Mutants of a minibinder against Rhodobacter capsulatus ferredoxin-4

The target was ferredoxin-4 from Rhodobacter capsulatus.

Target sequence: MDKATLTFTDVSITVNVPTGTRIIEMSEKVGSGITYGCREGECGTCMTHILEGSENLSEPTALEMRVLEENLGGKDDRLACQCRVLGGAVKVRPA

Starting binder: QSKPRRFRRLQRRTMRLYQRRMRKLNRKLLKVSDGDFDSPEAERIMDKISRLFRKFQRDLERRIKRLKRKIAREQ

Structure prediction before any mutation:
Amino acid sequence: MDKATLTFTDVSITVNVPTGTRIIEMSEKVGSGITYGCREGECGTCMTHILEGSENLSEPTALEMRVLEENLGGKDDRLACQCRVLGGAVKVRPA
Amino acid sequence: QSKPRRFRRLQRRTMRLYQRRMRKLNRKLLKVSDGDFDSPEAERIMDKISRLFRKFQRDLERRIKRLKRKIAREQ
């Protein structure tokens, strides 16, 4: 399937996105509170809570995992600037 | 307070400056879309949202750079 469903619960918007879309790309278009303040994702400002569908997301790299840990992320947190939706349905909110 | 918490606090504080306008545009998008984000009206609203989001993002990036310099001076 080349489309996925992505829901931003903070703004109550659900969109269909191409697979491989980064969460931050769609957050910009719908005005979710999921944002970023640095180019390399190192500051944790794009930290995002995954409410449903974490199995439908790209695997975190070692870099993402390190940044999440440094920014006190829990098991259901990802970095929207690095995290891609691969299929199915995903629901997110700002962390 | 740890370094990551300072960045997130700055993000939240900065976001409040844009939040009212963003929420207004978001509510307008929901009213006109009814699930159809391909309409010309929905596209116009999403363009306004994207422009405001980028303005906020540039402002936050500037503030984050300033905070990073401040932290470096503290060390």
């Amino acid at each position: 399937m080349d489309k996925a469903t992505l829901t931003f619960t903070d703004v109550s918007i659900t969109v269909n996105v191409p697979t491989g879309t980064r969460i931050i790309e769609m957050s910009e278009k719908v005005g979710s509170g999921i944002t970023y303040g640095c180019r390399e994702g190192e500051c944790g400002t794009c930290m995002t809570h995954i409410l449903e569908g974490s199995e439908n997301l790209s695997e975190p790299t070692a870099l993402e995992m390190r940044v999440l840990e440094e920014n006190l992320g829990g098991k259901d947190d990802r970095l929207a600037c690095q995290c891609r939706v691969l299929g199915g349905a995903v629901k997110v909110r700002p962390a | 307070q740890s370094k990551p918490r300072r960045f997130r606090r700055l993000q939240r504080r900065t976001m409040r400056l844009y939040q009212r306008r963003m929420r207004k545009l978001n509510r307008k998008l929901l009213k006109v879309s009814d699930g159809d984000f391909d309409s010309p009206e929905a596209e116009r609203i999403m363009d306004k949202i994207s422009r405001l989001f980028r303005k906020f993002q540039r402002d936050l990036e500037r503030r984050i750079k300033r905070l990073k310099r401040k932290i470096a001076r503290e060390q």

All structures and changes in binding reported here were predicted by computation, not measured.

Mutant 1. Asn26Gln + Met46Val + Phe56Trp was made in the starting binder, the first parent. Asn26 had touched target Val11 and hydrogen-bonded to the Val30 backbone, Met46 had grazed target Lys29, and Phe56 had rested on target Thr35. With these mutations, predicted binding rose sharply, and the mutant became the parent. Gln26 added contact with target Ile13 and a bond to the Gly31 backbone, Val46 settled against target Lys29, and Trp56 covered target Ser32, Gly33 and Thr35. The longer amide and broader ring may both have helped, but their effects were not separated.

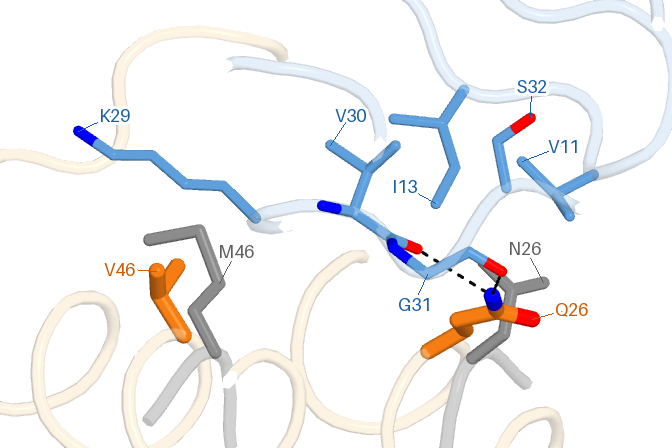
Asn26Gln + Met46Val (old side chains gray, new orange), with target Val11, Ile13, Lys29, Val30, Gly31 and Ser32 (blue). Dashes in these pictures mark polar contacts in a single prediction; the text goes by what most predictions agree on, which may be fewer bonds.

Mutant 2. Gln26Ile + Glu61Tyr replaced that amide and a glutamate paired with target Arg39. For predicted binding, the combination was very harmful. The binder could not be placed reliably on the target. Isoleucine's side chain cannot hydrogen-bond and tyrosine lacks the negative charge, so either could have been responsible.

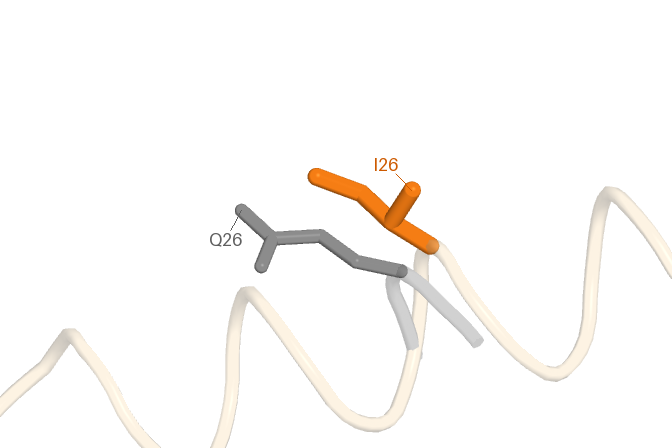
Gln26Ile, with the parent superposed on the mutant.

Mutant 3. Lys68Asn removed a second-helix lysine that touched target Cys38 and formed a salt bridge with target Glu42. The modelled interface became neither stronger nor weaker, and the parent was kept. Asn68 made no lasting contact, suggesting that the bridge was dispensable.

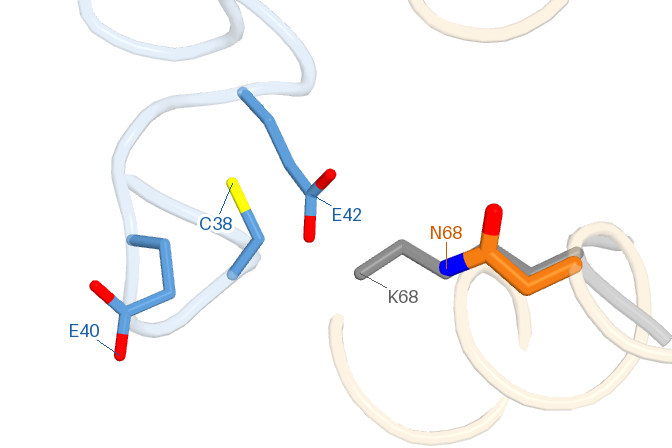
Lys68Asn, with target Cys38, Glu40 and Glu42.

Mutant 4. Pro4Ser + Gln26Ser + Asp36Gln altered Gln26, a proline lying against target Asn71 and Leu72, and a loop aspartate bonded to target Asn16. Afterwards, the binder was expected to bind far more loosely. No dependable complex emerged. Serine was probably too short to reproduce the bonds of Gln26, although the other mutations may have contributed.

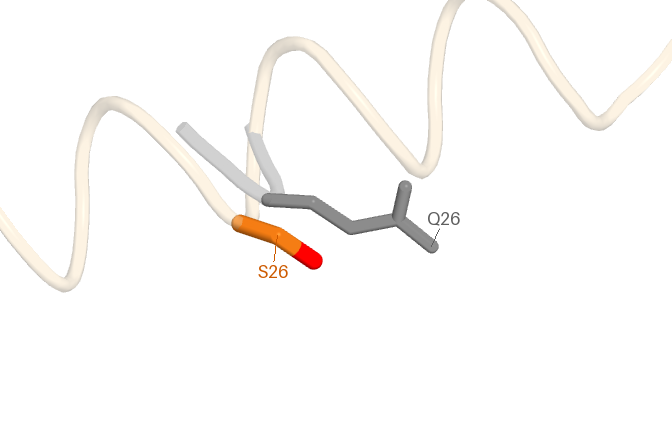
Gln26Ser, with the parent overlaid on the mutant.

Mutant 5. Phe53Lys replaced a second-helix ring that contacted target Ser27, Glu28, Ile34, Thr35 and Tyr36. Predicted binding stayed about level, and the parent was retained. Lys53 still lay against target Glu28 and Thr35, and hydrogen-bonded to the Ser27 side chain and the Ser27, Ser32 and Ile34 backbones. These polar contacts apparently offset the loss of the ring.

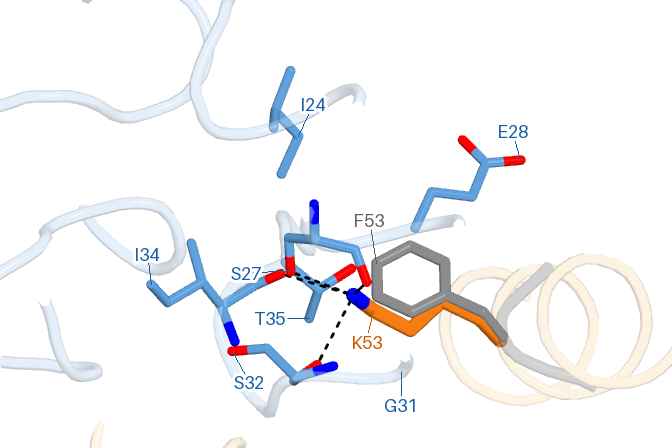
Phe53Lys, with target Ile24, Ser27, Glu28, Gly31, Ser32, Ile34 and Thr35.

Mutant 6. Met22Phe changed a first-helix residue resting on target Gly31. For computed binding, it was beneficial, and this mutant became the parent. Phe22 touched the same glycine, while binder Leu60 gained contact with target Gly37 and Thr45. Glycine leaves the backbone exposed, and a flat, rigid ring may have covered it better than flexible methionine.

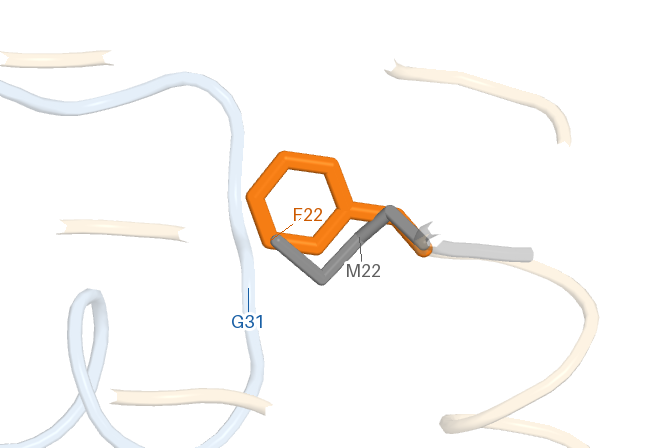
Met22Phe, with target Gly31.

Mutant 7. Phe7Trp + Ser50His + Lys68Tyr replaced residues that met target Cys43, Glu28 and Glu42, respectively. Under these mutations, the predicted interface weakened. Trp7 reached target Gly44, Thr45, Met47 and Asn71, His50 bonded to target Glu28, and Tyr68 touched target Cys43. However, binder Arg8 and Gln11 lost their bonds to the backbones of target Asn71 and Thr45. The bulky indole may have displaced them, though it was not tested alone.

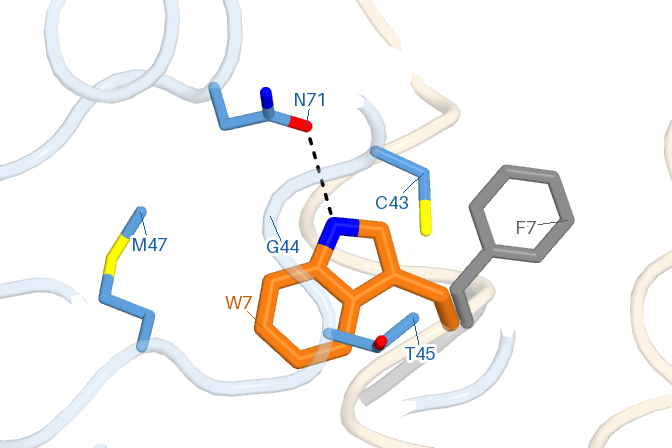
Phe7Trp, with target Cys43, Gly44, Thr45, Met47 and Asn71.

Mutant 8. Gln11Ser + Gln26Thr + Phe37Ile changed Gln26, a glutamine bonded to the backbones of target Gly33 and Thr45, and a loop phenylalanine against target Val15, Met26 and Val30. The resulting binder was predicted to bind much more loosely. Its position on the target was uncertain. Shortening both glutamines plausibly put the target backbone out of reach, but no single cause was isolated.

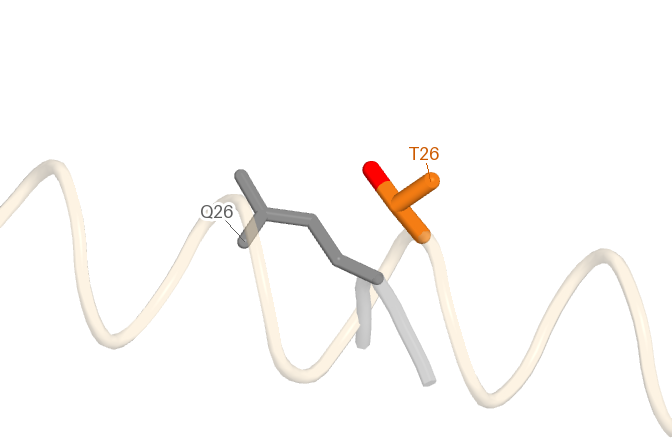
Gln26Thr, with the parent superposed on the mutant.

Mutant 9. Met15Gln + Asp36His replaced a methionine that brushed target Gly31 to Gly33 and the aspartate that engaged target Lys3 and Asn16. Computed binding stayed put, and neither mutation was kept. Gln15 only grazed target Gly33, while His36 held the bond to target Asn16 without the Lys3 salt bridge. That charge pair therefore seemed inessential.

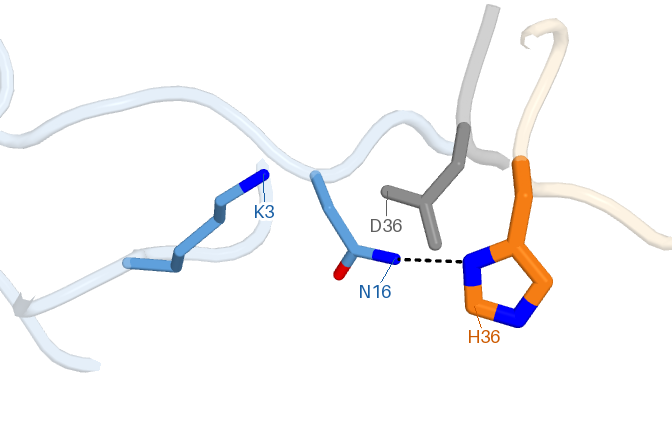
Asp36His, with target Lys3 and Asn16.

Mutant 10. Pro4Asn + Phe7Ile altered the start of the first helix, where Pro4 met target Asn71 and Leu72 and Phe7 met target Cys43. For predicted binding, the pair was inconsequential, and the parent remained. Asn4 touched target Cys43 and bonded to Asn71, whereas Ile7 made only glancing contacts. Small gains and losses may have cancelled.

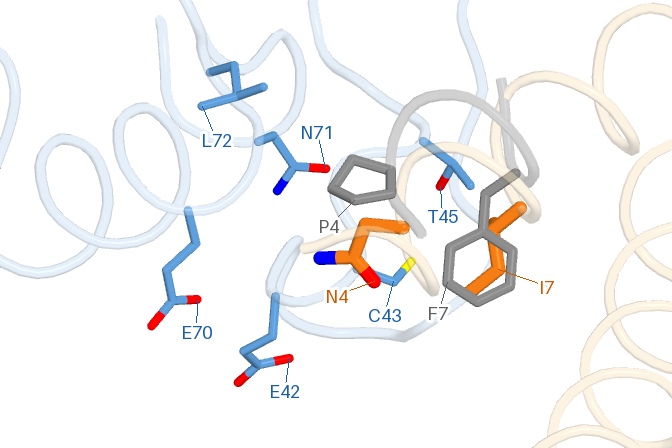
Pro4Asn + Phe7Ile, with target Glu42, Cys43, Thr45, Glu70, Asn71 and Leu72.

Mutant 11. Phe7Leu + Gln57Asn replaced the ring on target Cys43 and a second-helix glutamine bonded to the backbone of target Tyr36. The modelled interface became stronger, and both mutations passed into the parent. Leu7 merely brushed target Glu42, while Asn57 lay against target Tyr36 and bonded to Thr35. Binder Lys3 and Glu61 gained salt bridges to target Glu42 and Arg39, respectively. These contacts did not reveal which mutation mattered.

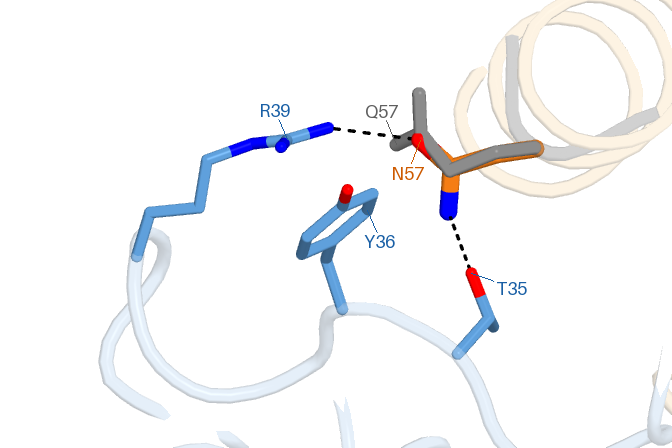
Gln57Asn, with target Thr35, Tyr36 and Arg39.

Mutant 12. Asn57Gln reverted the residue bonded to target Thr35, leaving Leu7 in place. Predicted binding was essentially unaffected, and the parent kept Asn57. Gln57 regained the bond to the target Tyr36 backbone, and binder Lys3 lost its salt bridge. Either amide thus seemed adequate, pointing to Leu7 as the source of the preceding gain, although its sparse contacts did not explain why.

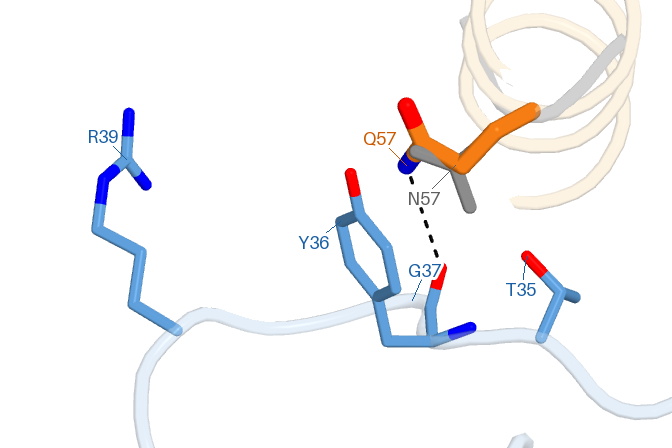
Asn57Gln, with target Thr35, Tyr36, Gly37 and Arg39.

Mutant 13. Arg8Met + Val46Glu + Asn57Thr removed an arginine that touched target Met47 and Ala95 and bonded to the Asn71 backbone, the valine on target Lys29, and the amide on target Thr35. After these mutations, the binder was expected to hold far more loosely. No reliable arrangement was obtained. Losing the arginine's bond or putting a charge at a packing position could have been responsible, as could a β-branched threonine within the helix.

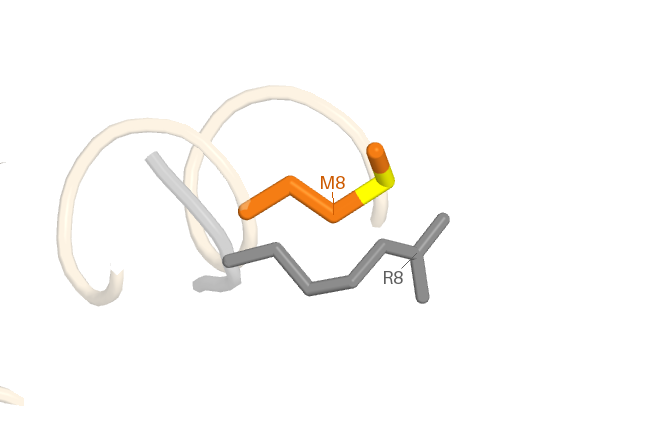
Arg8Met, with the parent overlaid on the mutant.

Mutant 14. Val46Leu + Glu74Gln changed the valine on target Lys29 and a glutamate with no persistent target contact. Predicted binding went down. Leu46 only skimmed target Lys29, Gln74 stayed off the interface, and binder Gly35 lost its backbone bond to target Asn16. Since methionine had also made poor contact at position 46, compact valine probably fitted best, although an effect of Glu74Gln was not excluded.

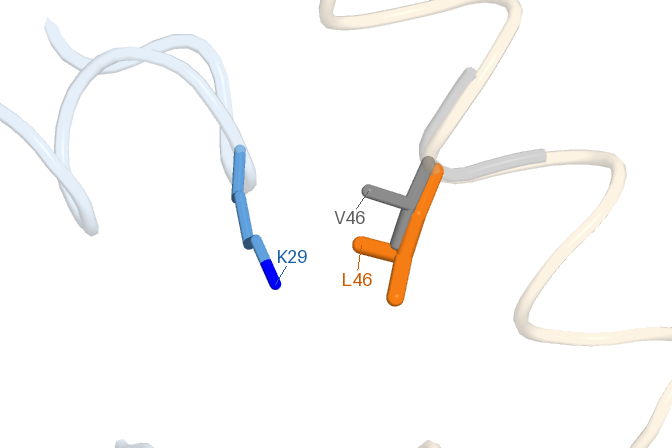
Val46Leu, with target Lys29.

Mutant 15. Gln11His + Asn57Gln replaced the glutamine bridging the backbones of target Gly33 and Thr45 and the asparagine bonded to target Thr35. For modelled binding, the pair was harmful. His11 touched target Thr35 and Thr45 but bonded only to Gly33, and Gln57 returned to the target Tyr36 backbone. Because Asn57Gln alone had been neutral, histidine's failure to make both bonds was the likely cause.

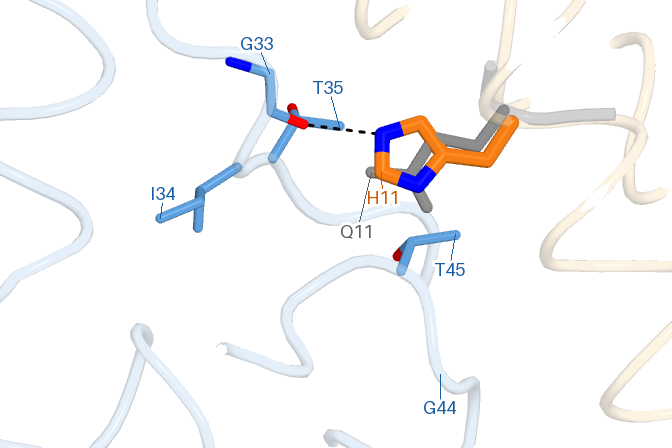
Gln11His, with target Gly33, Ile34, Thr35, Gly44 and Thr45.

Mutant 16. Gln26Tyr changed only the glutamine that lay against target Val11 and Ile13 and bonded to the Val30 and Gly31 backbones. The predicted interface became much weaker. The binder no longer had a well-defined position. Tyrosine was presumably too bulky and could not mimic the amide, whose removal had also accompanied large losses with isoleucine, serine and threonine.

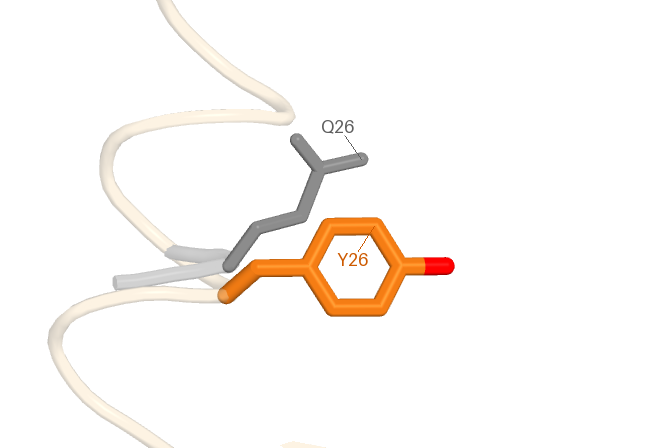
Gln26Tyr, with the parent superposed on the mutant.

The best design overall was mutant 11, which carried Phe7Leu + Met22Phe + Asn26Gln + Met46Val + Phe56Trp + Gln57Asn and was predicted to bind far better than the starting binder.

Final sequence: QSKPRRLRRLQRRTMRLYQRRFRKLQRKLLKVSDGDFDSPEAERIVDKISRLFRKWNRDLERRIKRLKRKIAREQ

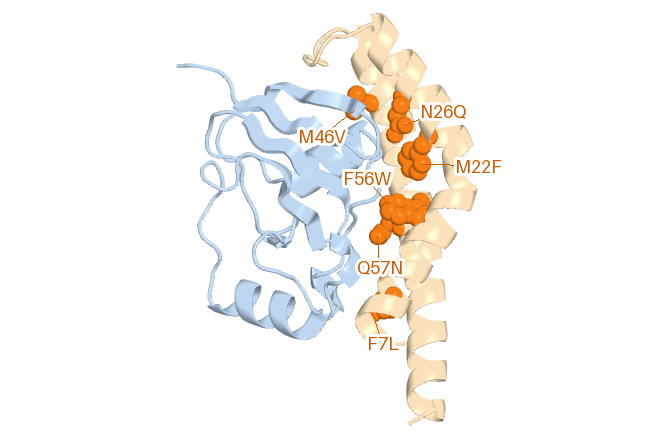
The final complex, with the target pale blue, the binder pale orange and side chains differing from the start as orange spheres.

The predictions favored a binder whose first helix hydrogen-bonded to the target backbone, most clearly through glutamines at positions 26 and 11 and probably through Arg8. They also favored phenylalanine at 22 over target Gly31 and, on less direct evidence, leucine at 7, compact valine at 46 and tryptophan at 56. Binder Leu30, Phe37 and Ile49 supplied nonpolar contacts around target Ile13, Val15 and Val30, but were not tested individually. Position 53 accepted phenylalanine or lysine, position 57 accepted either amide, and the salt bridges from positions 36 and 68 appeared optional. The predictions argued against removing the amide at 26 or 11 and, more tentatively, against tryptophan at 7 or a larger or charged side chain at 46.